The target is the methyl-accepting transducer domain of BdlA, a biofilm dispersion protein from Pseudomonas aeruginosa. The site is a helical surface where hydrophobic side chains lie among polar and charged ones.

Target sequence: ADNAHQAHTLSTETRTVAEHGALIIQSAVEEMLKIANTLDASSLNIGELSQHSQQITSIVNTIREIAEQTNLLALNAAIEAARAGDQGRGFAVVADEVRQLAERTSKSTKEIADMIGRIQTGTRSVIDDMQHSQEQARRGVELANEAGAAILGIRESTHKVVEAVQQFSRTLNADL

Starting minibinder, 65 residues with two helices: SEEERKRKVEEGKRKIREAHADFMAEVGEIMNDDSLSFEEKKARIRAAHAEYMRRVDEVYPEVAS

Computed backbone of the complex, before any changes:
């Protein structure tokens, strides 16, 4: 009789602990899903940064091409000024100024393109890290669901123990 | 005179530097204008460059001997 009561009490406490564990696991699943949602939002933002970086690279390359065209036009102007001799000296000096400005522009745009290239490399690395983190969150949900199934199994087994103890108690009392 | 020629050349250089600075400022404004599509930005940069070159072309005859 005391053993049957103790078994019932222990089974009730075990069921309570299993129910609490299931709630904890459900909260863990919810938190991992929030992490996955945050990773999805961040992945979209990083994808936009990557796209904007590619667009900036194209525009910077267009500016570099323009600077190269300006350089060639200024060079040709300087050559024509030189053919004019003393009459073209002022023209040659101004043409050389245009050429020097074009060279500075071309150099600056090359430096910007190099910096954007480093940004694009870093962006790809972050995208890869986020994909890895998303897979980790998915595996975490899987693991939590497996733990939840194990807890439900504990509840079921505890219920069967209570039934078996009750059956045993009834058998003992019936001998009287 | 040589003094007048030097004065014309220095004024020409000043005009070239101003045109270049205006071009670079306009490119900066175009790059920062989020209302412009990618192709609109490229087209406006090409137009700004054409205006810069027009201003340069105006200076050449002013400094010719």
């Amino acid at each position: 009789a005391d053993n049957a009561h103790q078994a019932h009490t222990l089974s009730t406490e075990t069921r309570t602990v299993a129910e609490h564990g299931a709630l904890i696991i459900q909260s863990a699943v919810e938190e991992m899903l929030k992490i996955a949602n945050t990773l999805d939002a961040s992945s979209l933002n990083i994808g936009e940064l990557s796209q904007h970086s590619q667009q900036i690279t194209s525009i910077v390359n267009t500016i570099r091409e323009i600077a190269e065209q300006t350089n060639l036009l200024a060079l040709n102007a300087a050559i024509e000024a030189a053919r004019a001799g003393d009459q073209g000296r002022g023209f040659a000096v101004v043409a050389d100024e245009v050429r020097q400005l074009a060279e500075r522009t071309s150099k600056s745009t090359k430096e910007i393109a190099d910096m954007i290239g480093r940004i694009q490399t870093g962006t790809r690395s972050v995208i890869d890290d986020m994909q890895h983190s998303q897979e980790q969150a998915r595996r975490g949900v899987e693991l939590a669901n497996e733990a939840g199934a194990a807890i439900l199994g504990i509840r079921e087994s505890t219920h069967k123990v209570v039934e078996a103890v009750q059956q045993f108690s009834r058998t003992l009392n019936a001998d009287l | 005179s040589e003094e007048e020629r030097k004065r014309k050349v220095e004024e020409g250089k000043r005009k070239i530097r101003e045109a270049h600075a205006d071009f670079m400022a306009e490119v900066g404004e175009i790059m920062n204008d989020d209302s412009l599509s990618f192709e609109e930005k490229k087209a406006r940069i090409r137009a700004a460059h054409a205006e810069y070159m027009r201003r340069v072309d105006e200076v050449y005859p002013e400094v010719a001997s």

Every structure and outcome here is computed, and none is measured. Each design is compared with the reference, the best design so far. The first reference is the starting sequence, which cannot be placed reliably on the target.

The first design has phenylalanine in place of Met31, valine in place of Phe38 and lysine in place of Tyr52. Predicted affinity rises, and it becomes the reference. The binder now settles into position, with Phe31 against target Ile59 and Ile63 and Val38 against target Gln55, while Lys52 makes no lasting contact. No single replacement can take the credit.

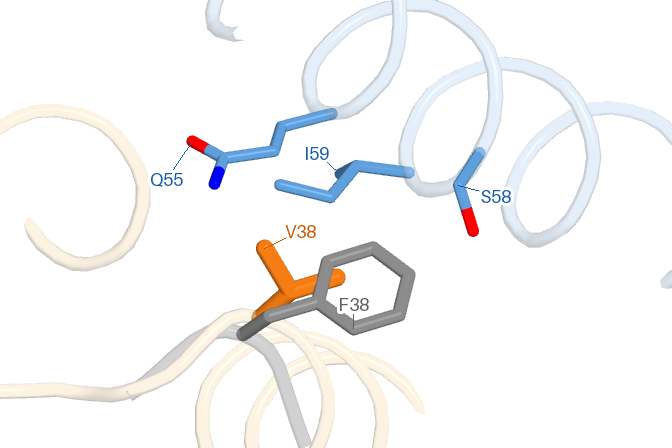
Valine (orange) in place of Phe38 (gray), with target Gln55, Ser58 and Ile59 in blue. Here and below, any dashes link polar atoms that lie close in one sampled model; only those that persist from model to model count as bonds in the text.

With tryptophan in place of His20 and leucine in place of Tyr60, the design ranks lower. In the reference, His20 rests on target Leu101, and Tyr60 covers target Phe91, Val94 and Ala95. The binder's placement now becomes uncertain, perhaps through added bulk at one position or a lost ring at the other.

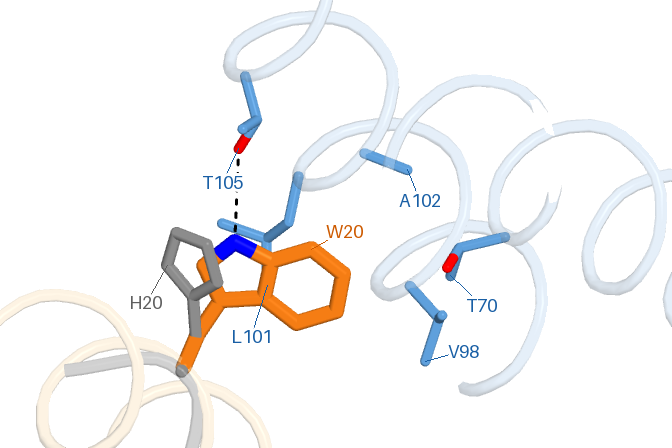
Tryptophan in place of His20, near target Val98, Leu101 and Thr105.

Threonine in place of Glu2 leaves predicted affinity about the same and is not kept. The salt bridge from Glu2 to target Arg89 disappears, and binder Phe31 leaves target Ile59. Binder Arg5 also moves clear of that arginine, so reduced repulsion may offset the losses.

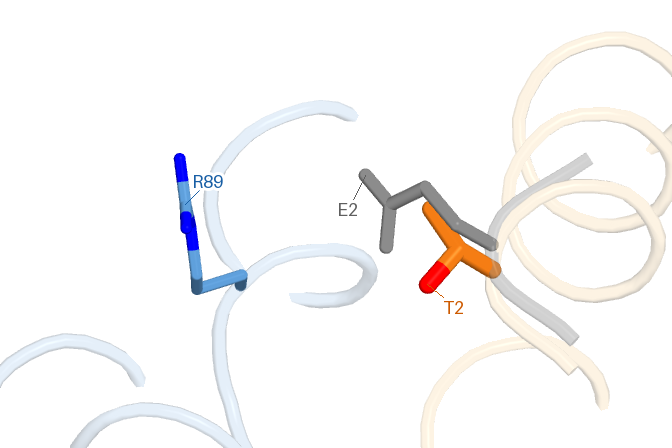
Threonine in place of Glu2, with target Arg89.

Next come valine in place of Ile30, asparagine in place of His49 and isoleucine in place of Val59. The ranking is essentially unchanged, and the reference stands. Position 30 has no persistent contact either way. Asn49 still meets target Ile66 but lacks histidine's hydrogen bond to target Thr70, which binder Met53 also leaves. Ile59 only grazes target Val94, where valine sat snugly. The lost contacts seem dispensable in this combination.

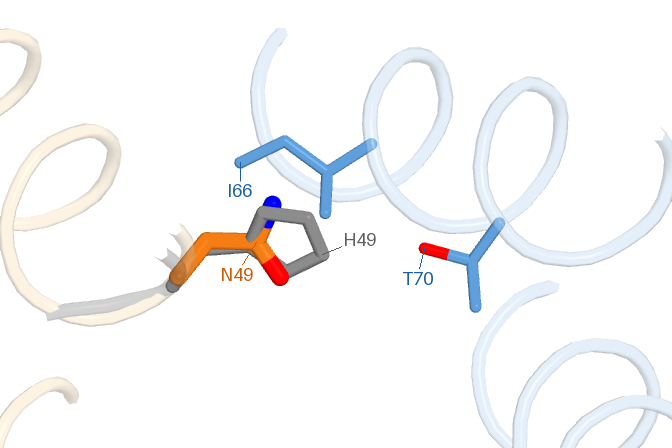
Asparagine in place of His49, beside target Ile66 and Thr70.

With glutamate in place of Arg5, the modelled interaction gets weaker. Reversing a positive charge beside target Arg89 might seem helpful, but Glu5 finds no steady partner, and binder Glu2 loses its salt bridge. Binder Ile45 and Val59 also part from target Ile63 and Val94, respectively, although Tyr60 reaches target Ala77. These losses may outweigh the relief of repulsion.

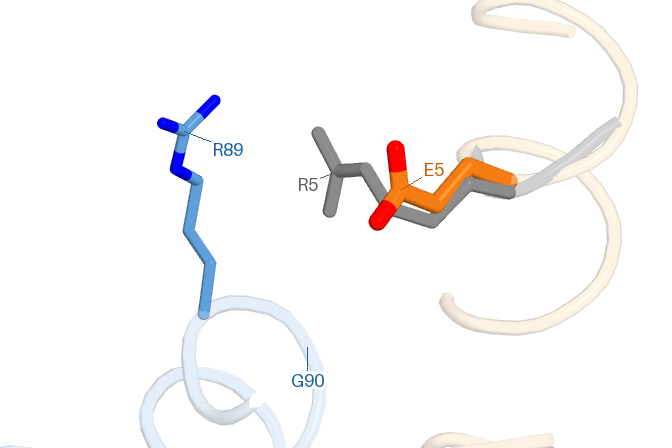
Glutamate in place of Arg5, with target Arg89 and Gly90.

Another design combines methionine in place of Phe31, serine in place of Lys42 and valine in place of Tyr60. Predicted affinity falls sharply, and no dependable complex emerges. In the reference, Phe31 touches two target isoleucines, while Lys42 hydrogen-bonds to target Ser58 and lies along target Thr62. Serine may be too short to stand in, and valine too small for Tyr60's hydrophobic patch, but the effects cannot be separated.

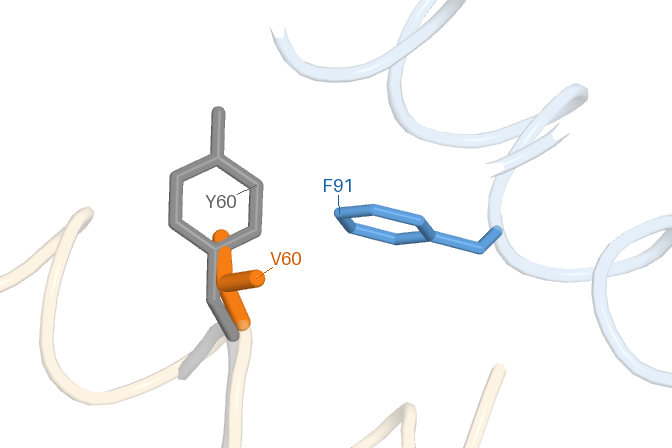
Valine in place of Tyr60, with target Phe91 and the old binder overlaid on the new pose.

Methionine in place of Phe31, made alone, increases predicted affinity and enters the reference. This restored starting residue keeps the contact with target Ile59 and trades target Ile63 for Ile56. A flexible chain may fit these branched side chains better than a rigid ring. The previous decline therefore probably stems from position 42, position 60 or both.

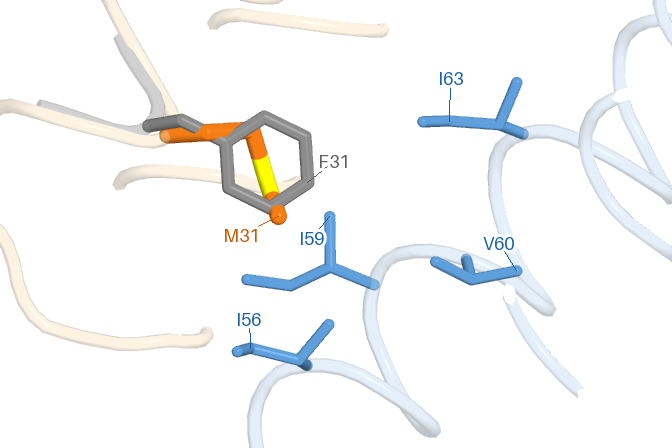
Methionine in place of Phe31, among target Ile56, Ile59 and Ile63.

Tyrosine in place of His20 ranks about level with the reference and is not adopted. Both rings lie against target Leu101, suggesting that either can serve. Binder His49 loses its hydrogen bond to target Thr70, again at little apparent cost.

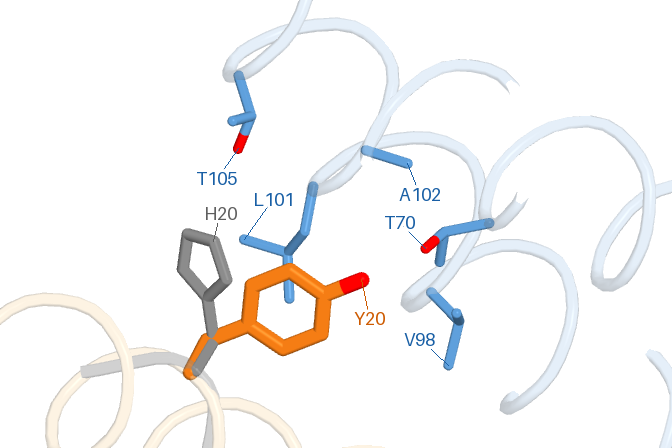
Tyrosine in place of His20, near target Thr70, Leu101 and Thr105.

A design with glutamate in place of Arg5, leucine in place of Lys13 and phenylalanine in place of Val63 is expected to be a much weaker binder. In the reference, Lys13 lies across target Val93 and Glu97, and Val63 fits against target Gly90 and Val94. The new arrangement is too uncertain to read. Crowding near the glycine or losing a positive charge near Glu97 could add to the penalty already seen with Glu5.

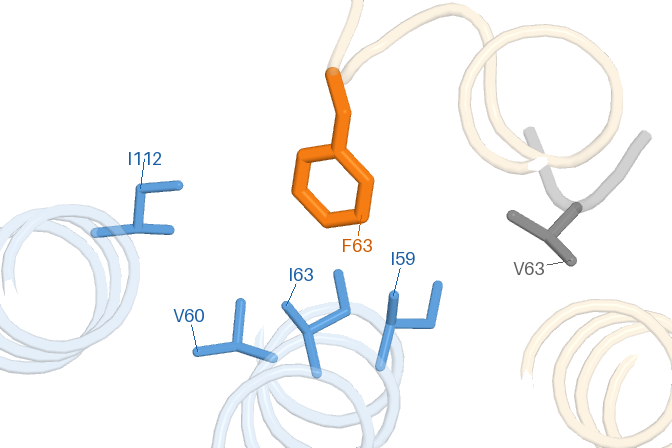
Phenylalanine in place of Val63, with target Ile59, Val60 and Ile63 and the old binder overlaid on the new pose.

With valine in place of Ile16 and leucine in place of Ala64, the modelled interaction gets stronger, and both carry forward. Val16 keeps isoleucine's contact with target Val98 but gives up Val94. Where Ala64 merely brushes target Gln87, Leu64 rests on target Phe91, a natural hydrophobic partner. Either replacement could be responsible.

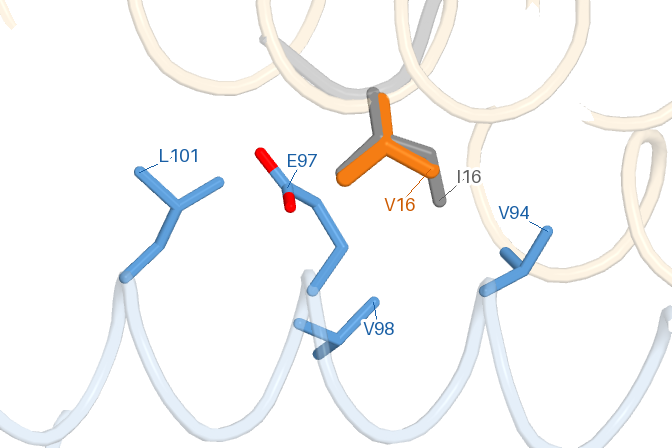
Valine in place of Ile16, facing target Val94 and Val98.

Isoleucine in place of Val16 reverses just one of those replacements, and predicted affinity decreases steeply. The contact with target Val94 returns, and binder Arg5 gains hydrogen bonds to target Asp86 and Gln87, but binder Arg46 loses its salt bridge to target Glu65. The larger side chain may shift how the helices sit. Valine is clearly favored, at least alongside Leu64.

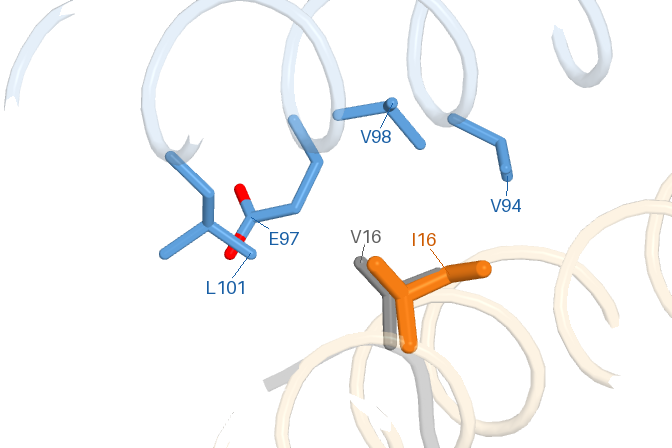
Isoleucine in place of Val16, facing target Val94 and Val98.

Glutamine in place of Val38 ranks lower. Like valine, it touches target Gln55 and Ile59, and it adds a hydrogen bond to the Gln55 backbone. Binder Ser65 gains another to the backbone of target Asp86. However, binder Lys42 stops packing against target Ile59 and Thr62, and binder Arg46 loses its salt bridge. The new bonds apparently do not compensate.

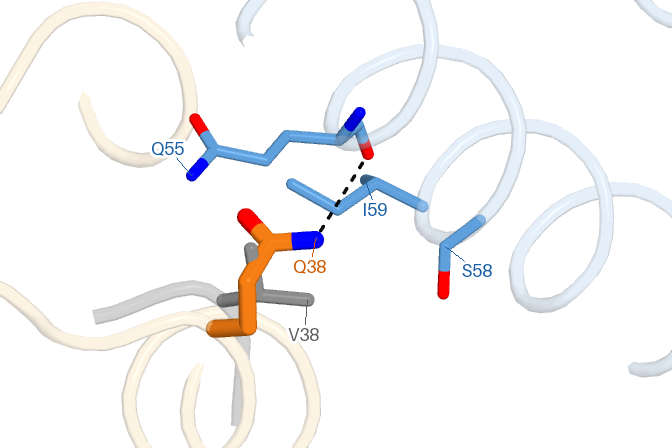
Glutamine in place of Val38, beside target Gln55, Ser58 and Ile59.

With tyrosine in place of His20, serine in place of Ala25 and leucine in place of Tyr60, predicted affinity falls a long way. The binder no longer has a well-defined position. Ala25 makes no regular target contact and Tyr20 is tolerated in an earlier design, so suspicion falls on removing the ring that covers target Phe91, Val94 and Ala95.

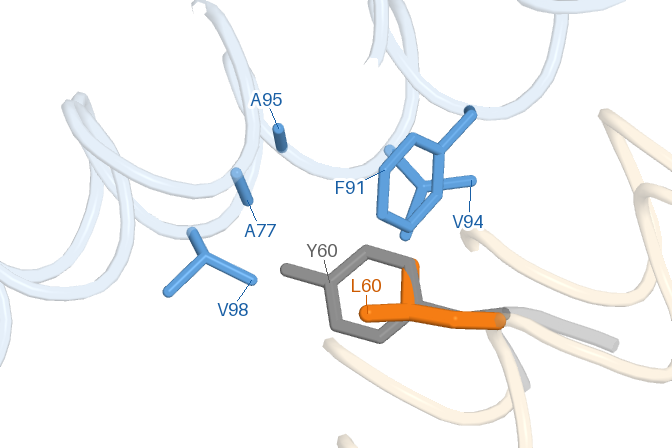
Leucine in place of Tyr60, with target Phe91, Val94 and Ala95.

Leucine in place of His20 makes the modelled interaction much weaker. Histidine sits against target Leu101, whereas the leucine design cannot be positioned with confidence. Hydrophobicity alone seems insufficient here, and a flat ring of moderate size may be what fits.

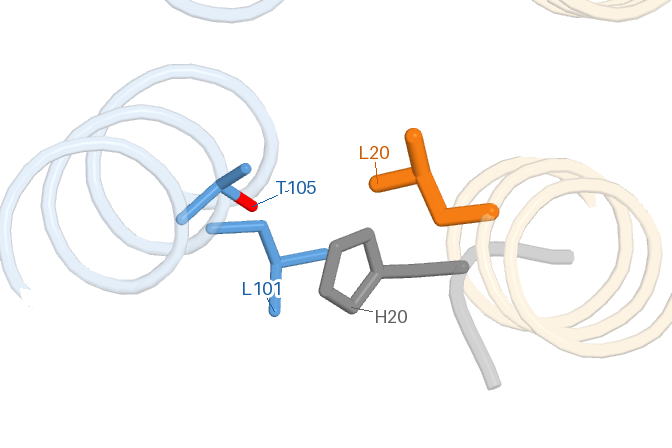
Leucine in place of His20, with target Leu101 and Thr105.

The best design overall is the one that introduces Val16 and Leu64 while retaining Val38 and Lys52. It ranks far higher than the start, and its interface is predicted with moderate confidence.

Final sequence: SEEERKRKVEEGKRKVREAHADFMAEVGEIMNDDSLSVEEKKARIRAAHAEKMRRVDEVYPEVLS

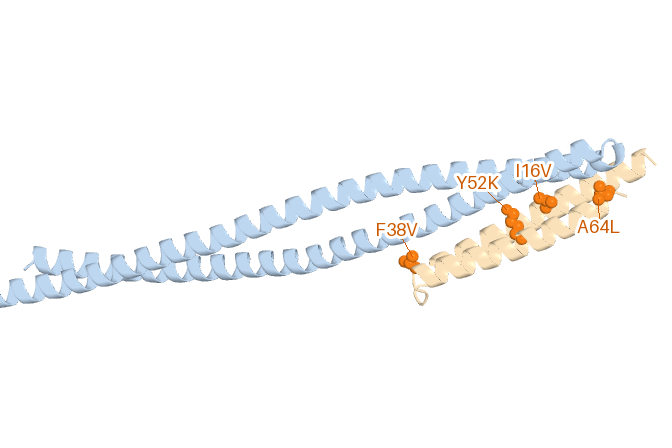
The final complex, with the target pale blue, the binder pale orange and side chains that differ from the start as orange spheres.

The predictions favor a binder that fits two hydrophobic patches. Around target Ile59 and Ile63, they prefer flexible Met31 to phenylalanine and compact Val38 to glutamine, with binder Ile45 alongside. From target Phe91 to Leu101, they favor small Val16 and histidine or tyrosine at position 20, with binder Tyr60, Val63 and Leu64 completing the cover. Every design lacking Tyr60 ranks lower, though that residue is never replaced alone.

Charged residues flank these patches: binder Glu2, Arg17 and Arg46 pair with target Arg89, Glu97 and Glu65, respectively, and binder Lys42 hydrogen-bonds to target Ser58. The predictions argue against glutamate at binder position 5, leucine at 20, isoleucine at 16 together with Leu64, and extra hydrogen bonds gained at the expense of existing packing and salt bridges.